Biochemist: The target is pyridoxamine 5'-phosphate oxidase from Halobacteria, with this sequence: MNVVENTLGVKIDEFLSRRLFCFLAQQSDGGPRLSPLWFLWEEGVLWNVARLSGRSYPERVREYPRSAVAVVDFDPDTGRVEHVGMRGDATLEPYNEARAGRLFERYLGTDRSDWPAMFTELDTDNYRLVAFEPETAVARDQSYPAPTTPK

The starting design is a 74-residue minibinder: GDDDDDEKLSLVIQIVLLLQRILEEKGPKKLIKVLKNLNGGVIVPPDFDDSFFEDFSKDELKEIIRKLREFLKK

The predicted pose of the binder on its target:
Amino acid sequence: MNVVENTLGVKIDEFLSRRLFCFLAQQSDGGPRLSPLWFLWEEGVLWNVARLSGRSYPERVREYPRSAVAVVDFDPDTGRVEHVGMRGDATLEPYNEARAGRLFERYLGTDRSDWPAMFTELDTDNYRLVAFEPETAVARDQSYPAPTTPK
Amino acid sequence: GDDDDDEKLSLVIQIVLLLQRILEEKGPKKLIKVLKNLNGGVIVPPDFDDSFFEDFSKDELKEIIRKLREFLKK
Repeated sequence: MNVVENTLGVKIDEFLSRRLFCFLAQQSDGGPRLSPLWFLWEEGVLWNVARLSGRSYPERVREYPRSAVAVVDFDPDTGRVEHVGMRGDATLEPYNEARAGRLFERYLGTDRSDWPAMFTELDTDNYRLVAFEPETAVARDQSYPAPTTPK
Repeated sequence: GDDDDDEKLSLVIQIVLLLQRILEEKGPKKLIKVLKNLNGGVIVPPDFDDSFFEDFSKDELKEIIRKLREFLKK
């Protein structure tokens, strides 16, 4: 991955370890599409868990692998605006229970007995992973003093 | 229409940002509770995308936003 710019004051790996959504941008026959997704940043790959039935973005990966991903950390109460924009290629991978489990733990916690059944009882034939491999990244801190932030 | 799709995407981005705040401020156990109880027990799946929103009306998405804002204030 070529980091074109990074003004965050931290490494991109640290930023992508934050429990944020990513926004996957794709081409389609009907024009550009945008999908907000949970993600795992692991081994230089941004991973999504993808349900095949009732979703269109996983099939778009097969036809239009060239993609972009944005991750945004925005808090209007403090004026925090930090983001990473990435461009690269996505592939559709077989479901991997260990990797999906690590992704879910980021958002749902490590006590899996607390998880809703939809996350522990997946019909794995209906799920895949999307693997996004970034080629370039631009990371910026554009934070501003929030008008109501107490001193 | 295209305007409806743009408005739906905007509403879903608001939902995503509210879920992020709930997780950040209140932790994963509170997020799980919110997901189990949202919109009459409809669990929001881990992969939001534009096709997911086709099953929800704008009014349903606005109601979800209202409920999430209430959860965040508690």

What does the site look like?

Structural biologist: The target offers a hydrophobic surface, including Phe21, Phe23, Pro36, Phe104 and Phe119. It also has an acidic patch at Asp73, Asp75 and Asp77, and a basic region at Arg33, Arg55 and Arg60. The binder meets it with four helices and a loop. All the structures and outcomes here are computed predictions, and none has been confirmed by experiment.

Biochemist: What does D49I, in the binder's loop, do in the first round?

Structural biologist: The modelled interface is essentially unchanged. Asp49 lies against the target's Ser35, Arg55 and Tyr57, whereas isoleucine meets the greasier Phe21 and Pro36. The binder's Phe48 loses its own contact with Phe21, so gains and losses may cancel. Asp49 stays.

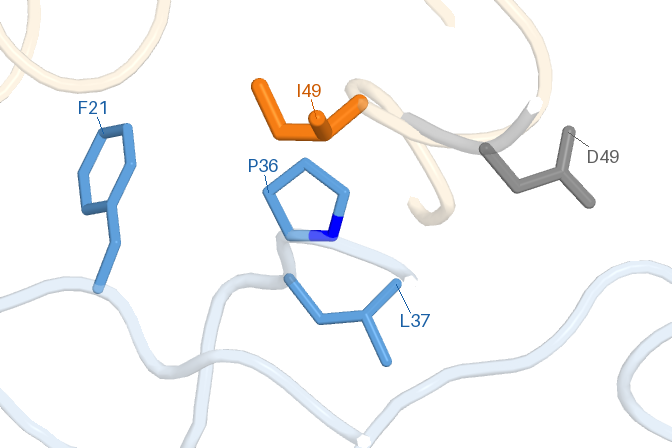
D49I near the target's Phe21, Pro36 and Leu37, with the old binder laid onto the new pose, the old side chain gray, the new one orange and target residues blue. The close-ups each come from a single predicted structure, whose polar contacts are dashed; only those that persist from model to model count as bonds in the text.

Biochemist: And E54K, in the fourth helix?

Structural biologist: It makes no real difference. Glu54 forms a salt bridge with the target's Arg33, and lysine finds no lasting partner. That bridge appears dispensable, but the starting design remains the best so far.

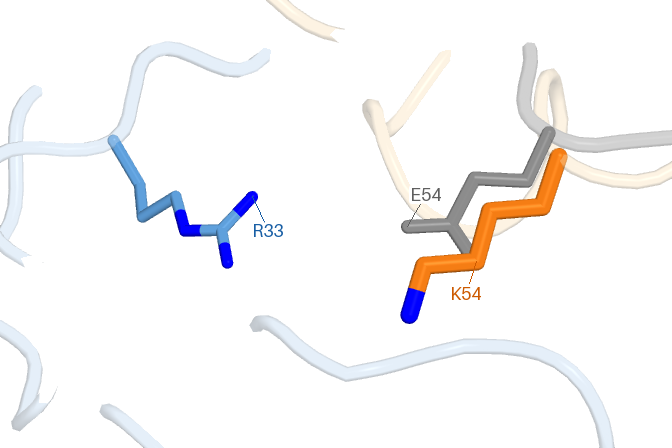
E54K beside the target's Arg33.

Biochemist: What about P46M, in the third helix?

Structural biologist: The modelled interface improves. Pro46 rests on the target's Phe104 and Phe119. Methionine keeps those contacts, reaches Trp38 and Val49 as well, and makes a backbone hydrogen bond with Trp38. Its long, flexible side chain probably fills this hydrophobic pocket better, and unlike proline it has a backbone NH to donate. The binder's neighbouring Pro45 also settles against Trp38. Met46 is carried forward.

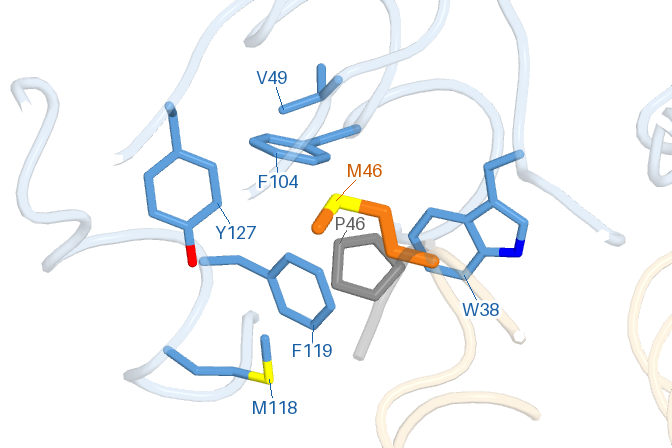
P46M among the target's Trp38, Val49, Phe104, Met118, Phe119 and Tyr127.

Biochemist: How does E24D, in the first helix, compare with that design?

Structural biologist: The two come out about level. Glu24 pairs with the target's Arg80 but also sits near the like-charged Asp73. The shorter aspartate engages neither, perhaps shedding an attraction and a repulsion together. Glu24 is retained.

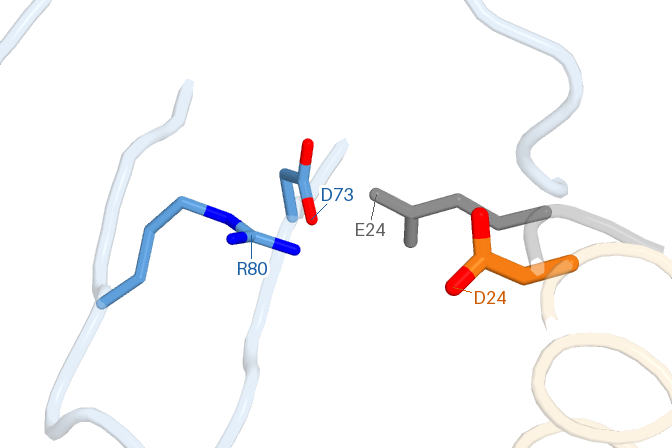
E24D with the target's Asp73 and Arg80.

Biochemist: Next is I32L, in the second helix.

Structural biologist: The modelled interface holds steady. Ile32 sits against the target's Leu108, Asp114, Trp115 and Pro116, and leucine keeps all but Trp115. Either hydrophobic shape seems to serve, and Ile32 stays.

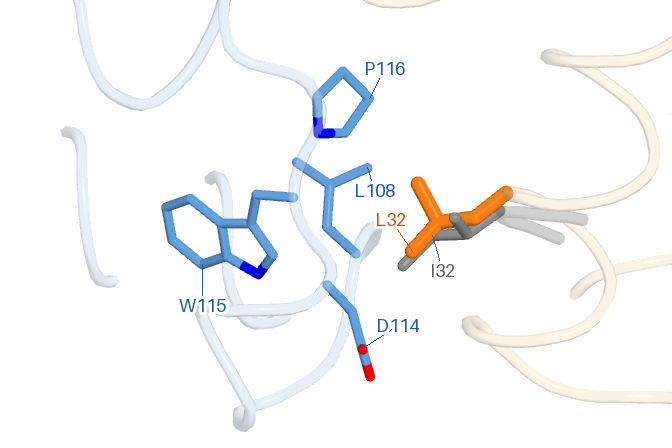
I32L against the target's Leu108, Asp114, Trp115 and Pro116.

Biochemist: What happens with P45A, in the third helix?

Structural biologist: This swap improves the modelled interface and joins the best design so far. Both proline and alanine lean on the target's Trp38 and hydrogen-bond to it through their backbone, so the contacts don't explain the gain. Removing the rigid ring might let the backbone settle more comfortably, but that is a guess.

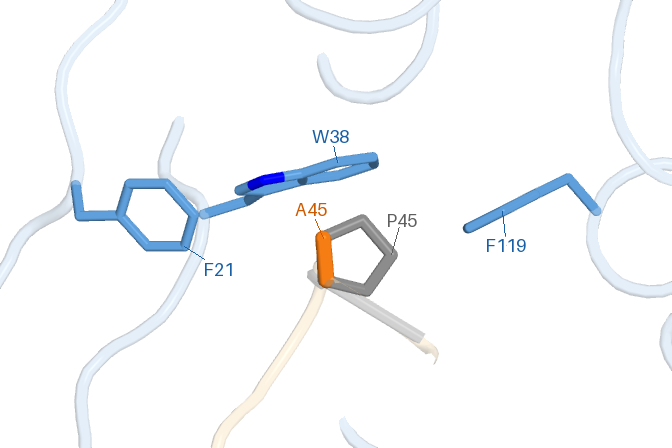
P45A near the target's Phe21, Trp38 and Phe119.

Biochemist: And reversing a charge in the first helix, with E25K?

Structural biologist: The modelled interface improves here. Glu25 has no consistent partner, while lysine forms a salt bridge with the target's Asp75. Replacing a negative charge with a positive one beside the acidic patch is the likely benefit. Lys25 is kept.

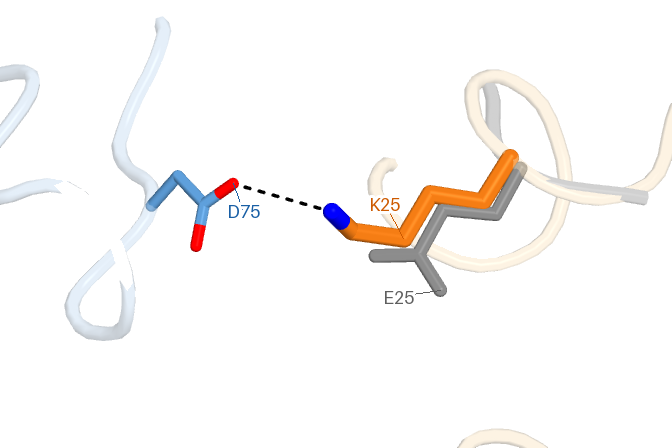
E25K with the target's Asp75.

Biochemist: What comes of R21W/E24W/K25R/S51L, in the first and fourth helices?

Structural biologist: The modelled interface deteriorates sharply. Arg21 forms salt bridges with the target's Asp75 and Asp77, whereas tryptophan only rests against Asp75 and Pro76. Trp24 gives up the bridge to Arg80 and merely grazes that region. Arg25 pairs with the target's Asp77 instead of Asp75, and Leu51 loses serine's faint contact with Gly54 and Arg55. The binder's Gln20 also loses its hydrogen bond to the target's Val72 backbone.

Bulky rings may fit poorly on this charged surface, but no single swap can be blamed, and all are dropped.

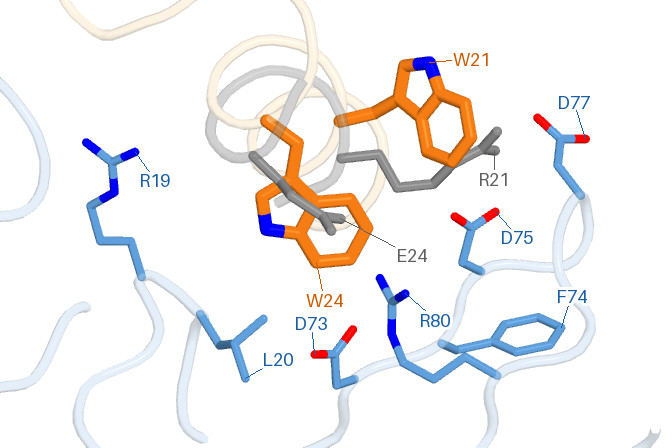
R21W and E24W near the target's Arg19, Leu20, Asp73, Phe74, Asp75, Asp77 and Arg80.

Biochemist: How about D50E, in the fourth helix?

Structural biologist: There is no appreciable change. Asp50 bridges to the target's Arg33 and Arg60. The longer glutamate keeps Arg60 and trades Arg33 for a hydrogen bond to Ser56. Either acid seems to suit this basic region, and Asp50 stays.

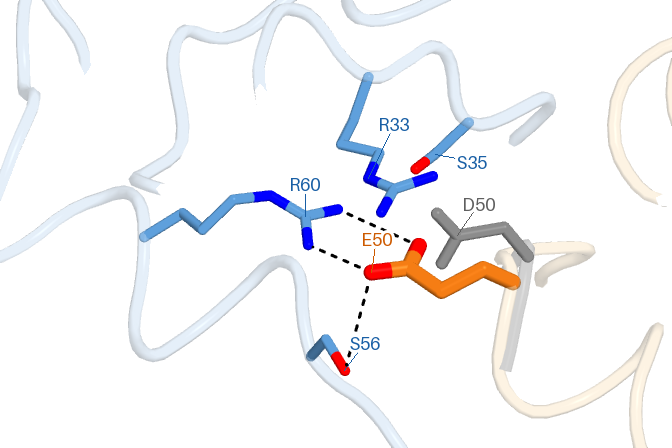
D50E among the target's Arg33, Ser35, Ser56 and Arg60.

Biochemist: What does R21E do by itself?

Structural biologist: It causes a large deterioration in the modelled interface. Arginine's salt bridges to the target's Asp75 and Asp77 disappear, as does its contact with Pro76, and glutamate puts a negative charge near Asp77. Repulsion from the acidic patch is a plausible cause, although this swap can't separate that from the lost contacts. The design keeps Arg21 after this round.

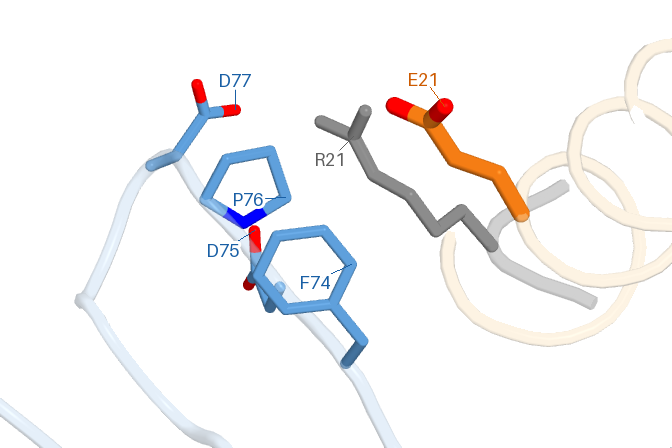
E21 replacing arginine in the R21E swap, beside the target's Phe74, Asp75, Pro76 and Asp77.

Biochemist: And V16A, in the first helix?

Structural biologist: The modelled interface is much as before. Val16 touches the target's Phe21, Phe23 and Pro36, and alanine reaches only Phe21. The binder's Leu17 picks up Phe23, which may compensate for the smaller side chain. The swap isn't adopted in this round.

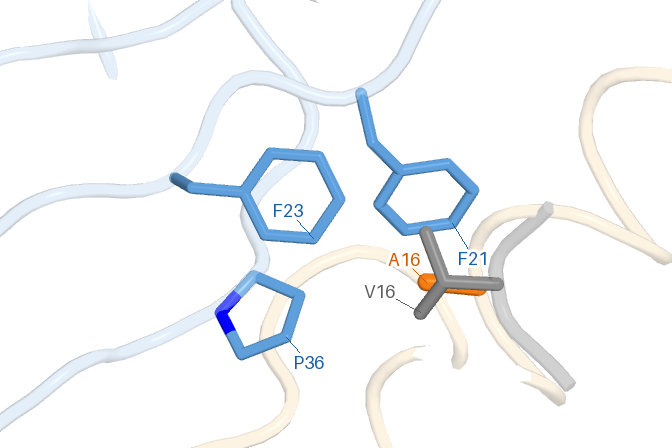
V16A with the target's Phe21, Phe23 and Pro36.

Biochemist: What about L23F/D47N/F48D/D50F, spanning the first helix, the loop and the fourth helix?

Structural biologist: Together they make the modelled interface deteriorate. Phe23 in the binder keeps leucine's contacts with the target's Arg19 and Tyr107 and adds Arg106. The loop, however, rearranges. Asp47 pairs with the target's Arg55 and hydrogen-bonds to Tyr57, while asparagine bonds to the Val49 backbone instead. Asp48 takes over the Arg55 bridge, but gives up phenylalanine's packing on the target's Phe21 and Pro36 and its backbone bond to Pro36. Phe50 moves onto Pro36, without aspartate's bridges to Arg33 and Arg60.

The binder's Ala45 also loses its hydrogen bond to the target's Trp38. The shifted loop may be the problem, but the individual effects can't be separated. None of these swaps is kept.

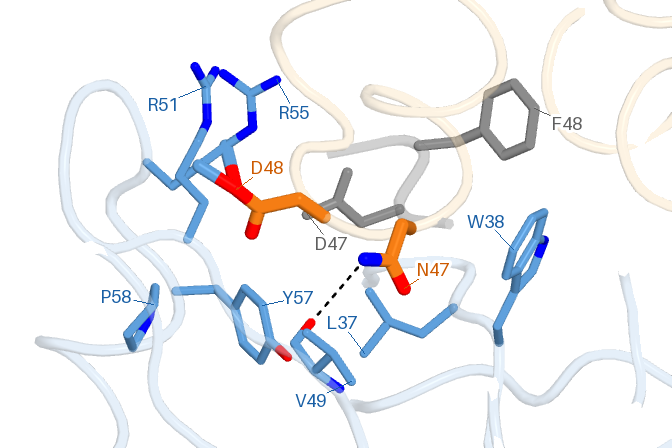
F48D and D47N near the target's Leu37, Trp38, Val49, Arg51, Arg55, Tyr57 and Pro58, with the old binder laid onto the new pose.

Biochemist: How does I13V/V16A/R21Q/F53R fare, in the first and fourth helices?

Structural biologist: The modelled interface improves, and the whole set enters the best design so far. Val13 sits against the target's Phe23, which isoleucine only brushes. Ala16 again touches just Phe21, while the binder's Val12 gains Pro36. Gln21 gives up arginine's salt bridges but hydrogen-bonds to the target's Phe74 backbone and lies against Asp75, and the binder's Lys25 now reaches Asp77 too. Arg53 hydrogen-bonds to the target's Leu34 backbone, where phenylalanine has no stable contact by this stage.

No one swap can take the credit, and V16A alone makes little difference. Still, position 21 evidently needn't be positive, at least in this combination.

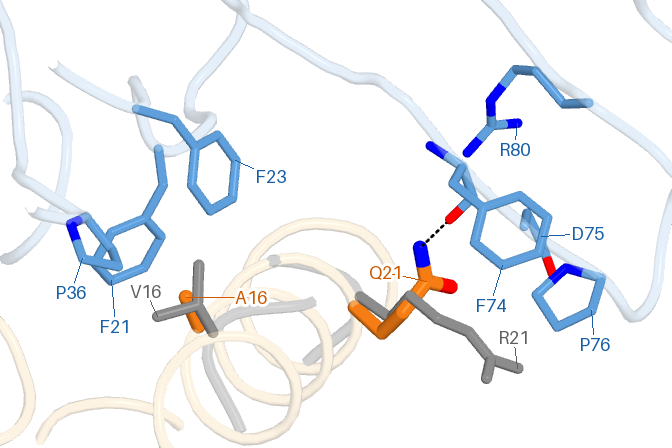
R21Q and V16A with the target's Phe21, Phe23, Pro36, Phe74, Asp75, Pro76 and Arg80.

Biochemist: What does E24R do on that background?

Structural biologist: It leaves the modelled interface about where it is. Glu24 is attracted to the target's Arg80 but sits near Asp73 and Asp75. Arginine reverses the arrangement, pairing with Asp73 while approaching Arg18 and Arg80. These mixed surroundings seem to favor neither charge, so Glu24 stays.

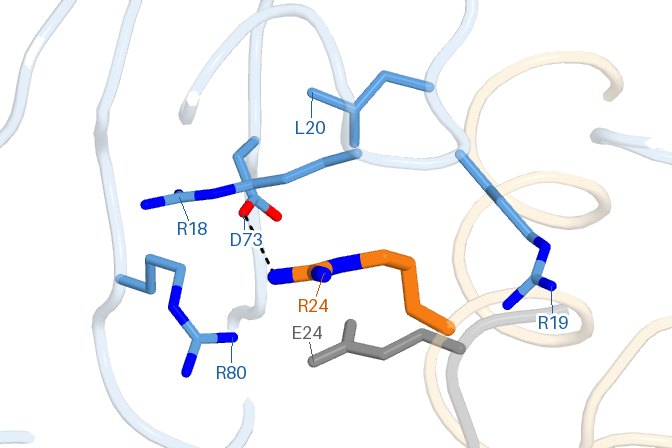
E24R among the target's Arg18, Arg19, Leu20, Asp73 and Arg80.

Biochemist: And L35V, in the second helix?

Structural biologist: The result is practically the same. Leu35 only skims the target's Leu108, and the shorter valine loses that contact, which probably contributes little. Leucine is retained.

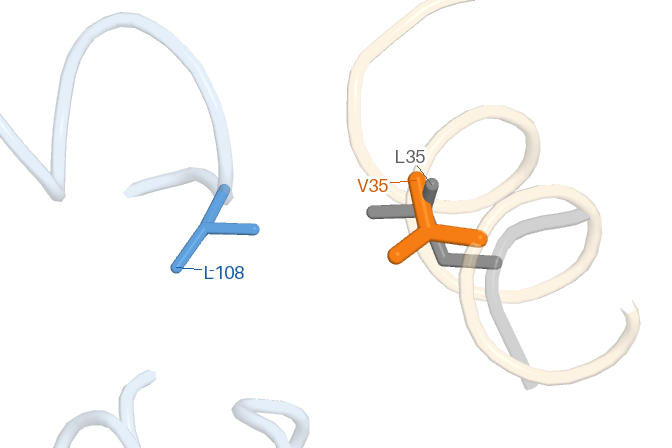
L35V near the target's Leu108.

Biochemist: What about N37E, in the same helix?

Structural biologist: The modelled interface neither improves nor deteriorates noticeably. Neither side chain makes a lasting contact with the target, so the added charge presumably has little to act on. Asn37 stays.

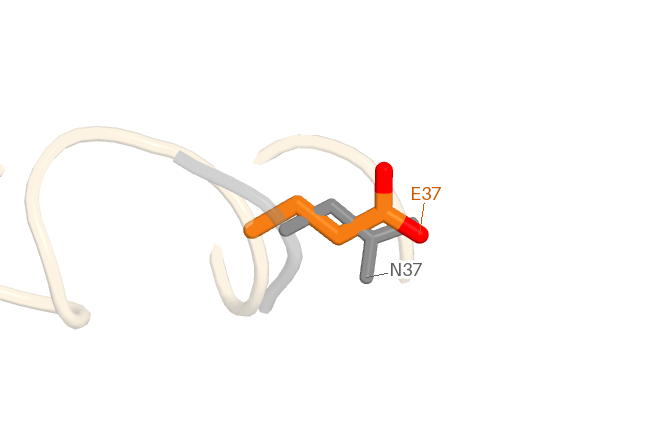
N37E, with no target residue close enough to be drawn.

Biochemist: Which design comes out best overall?

Structural biologist: The one carrying I13V/V16A/R21Q/E25K/P45A/P46M/F53R. Its modelled interface is greatly improved over the start and is predicted with confidence. Its sequence is: GDDDDDEKLSLVVQIALLLQQILEKKGPKKLIKVLKNLNGGVIVAMDFDDSFREDFSKDELKEIIRKLREFLKK

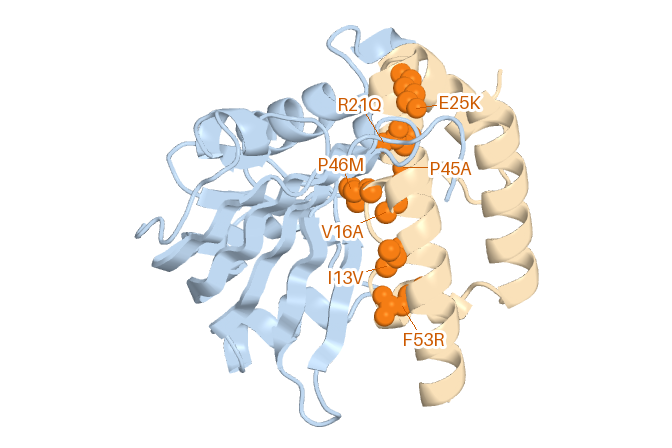
The whole final complex, with the target pale blue, the binder pale orange and the side chains that differ from the start as orange spheres.

Biochemist: So what does this target want from a binder?

Structural biologist: The predictions favor a hydrophobic core with matched polar edges. At binder position 46, they prefer methionine to proline for the pocket formed by the target's Trp38, Val49, Phe104 and Phe119. They also prefer alanine at 45, with the backbone of both residues bonded to Trp38. The binder's Phe48 and nonpolar residues at 12, 13, 16 and 19 cover the target's Phe21, Phe23 and Pro36, while isoleucine or leucine at 32 covers Leu108 and Pro116.

Beside the target's acidic patch, they favor lysine at binder position 25 and arginine or glutamine at 21. The best design also has acids at 47 and 50 facing the target's arginines, and Gln20 and Arg53 bonding to its backbone, though none of these is shown to be essential. Positions 24, 35, 37, 49 and 54 tolerate the single swaps tried.

The clearest thing to avoid is a negative charge at 21. The combined swaps also caution, less specifically, against bulky aromatics at 21 and 24, and against disturbing the loop around Phe48.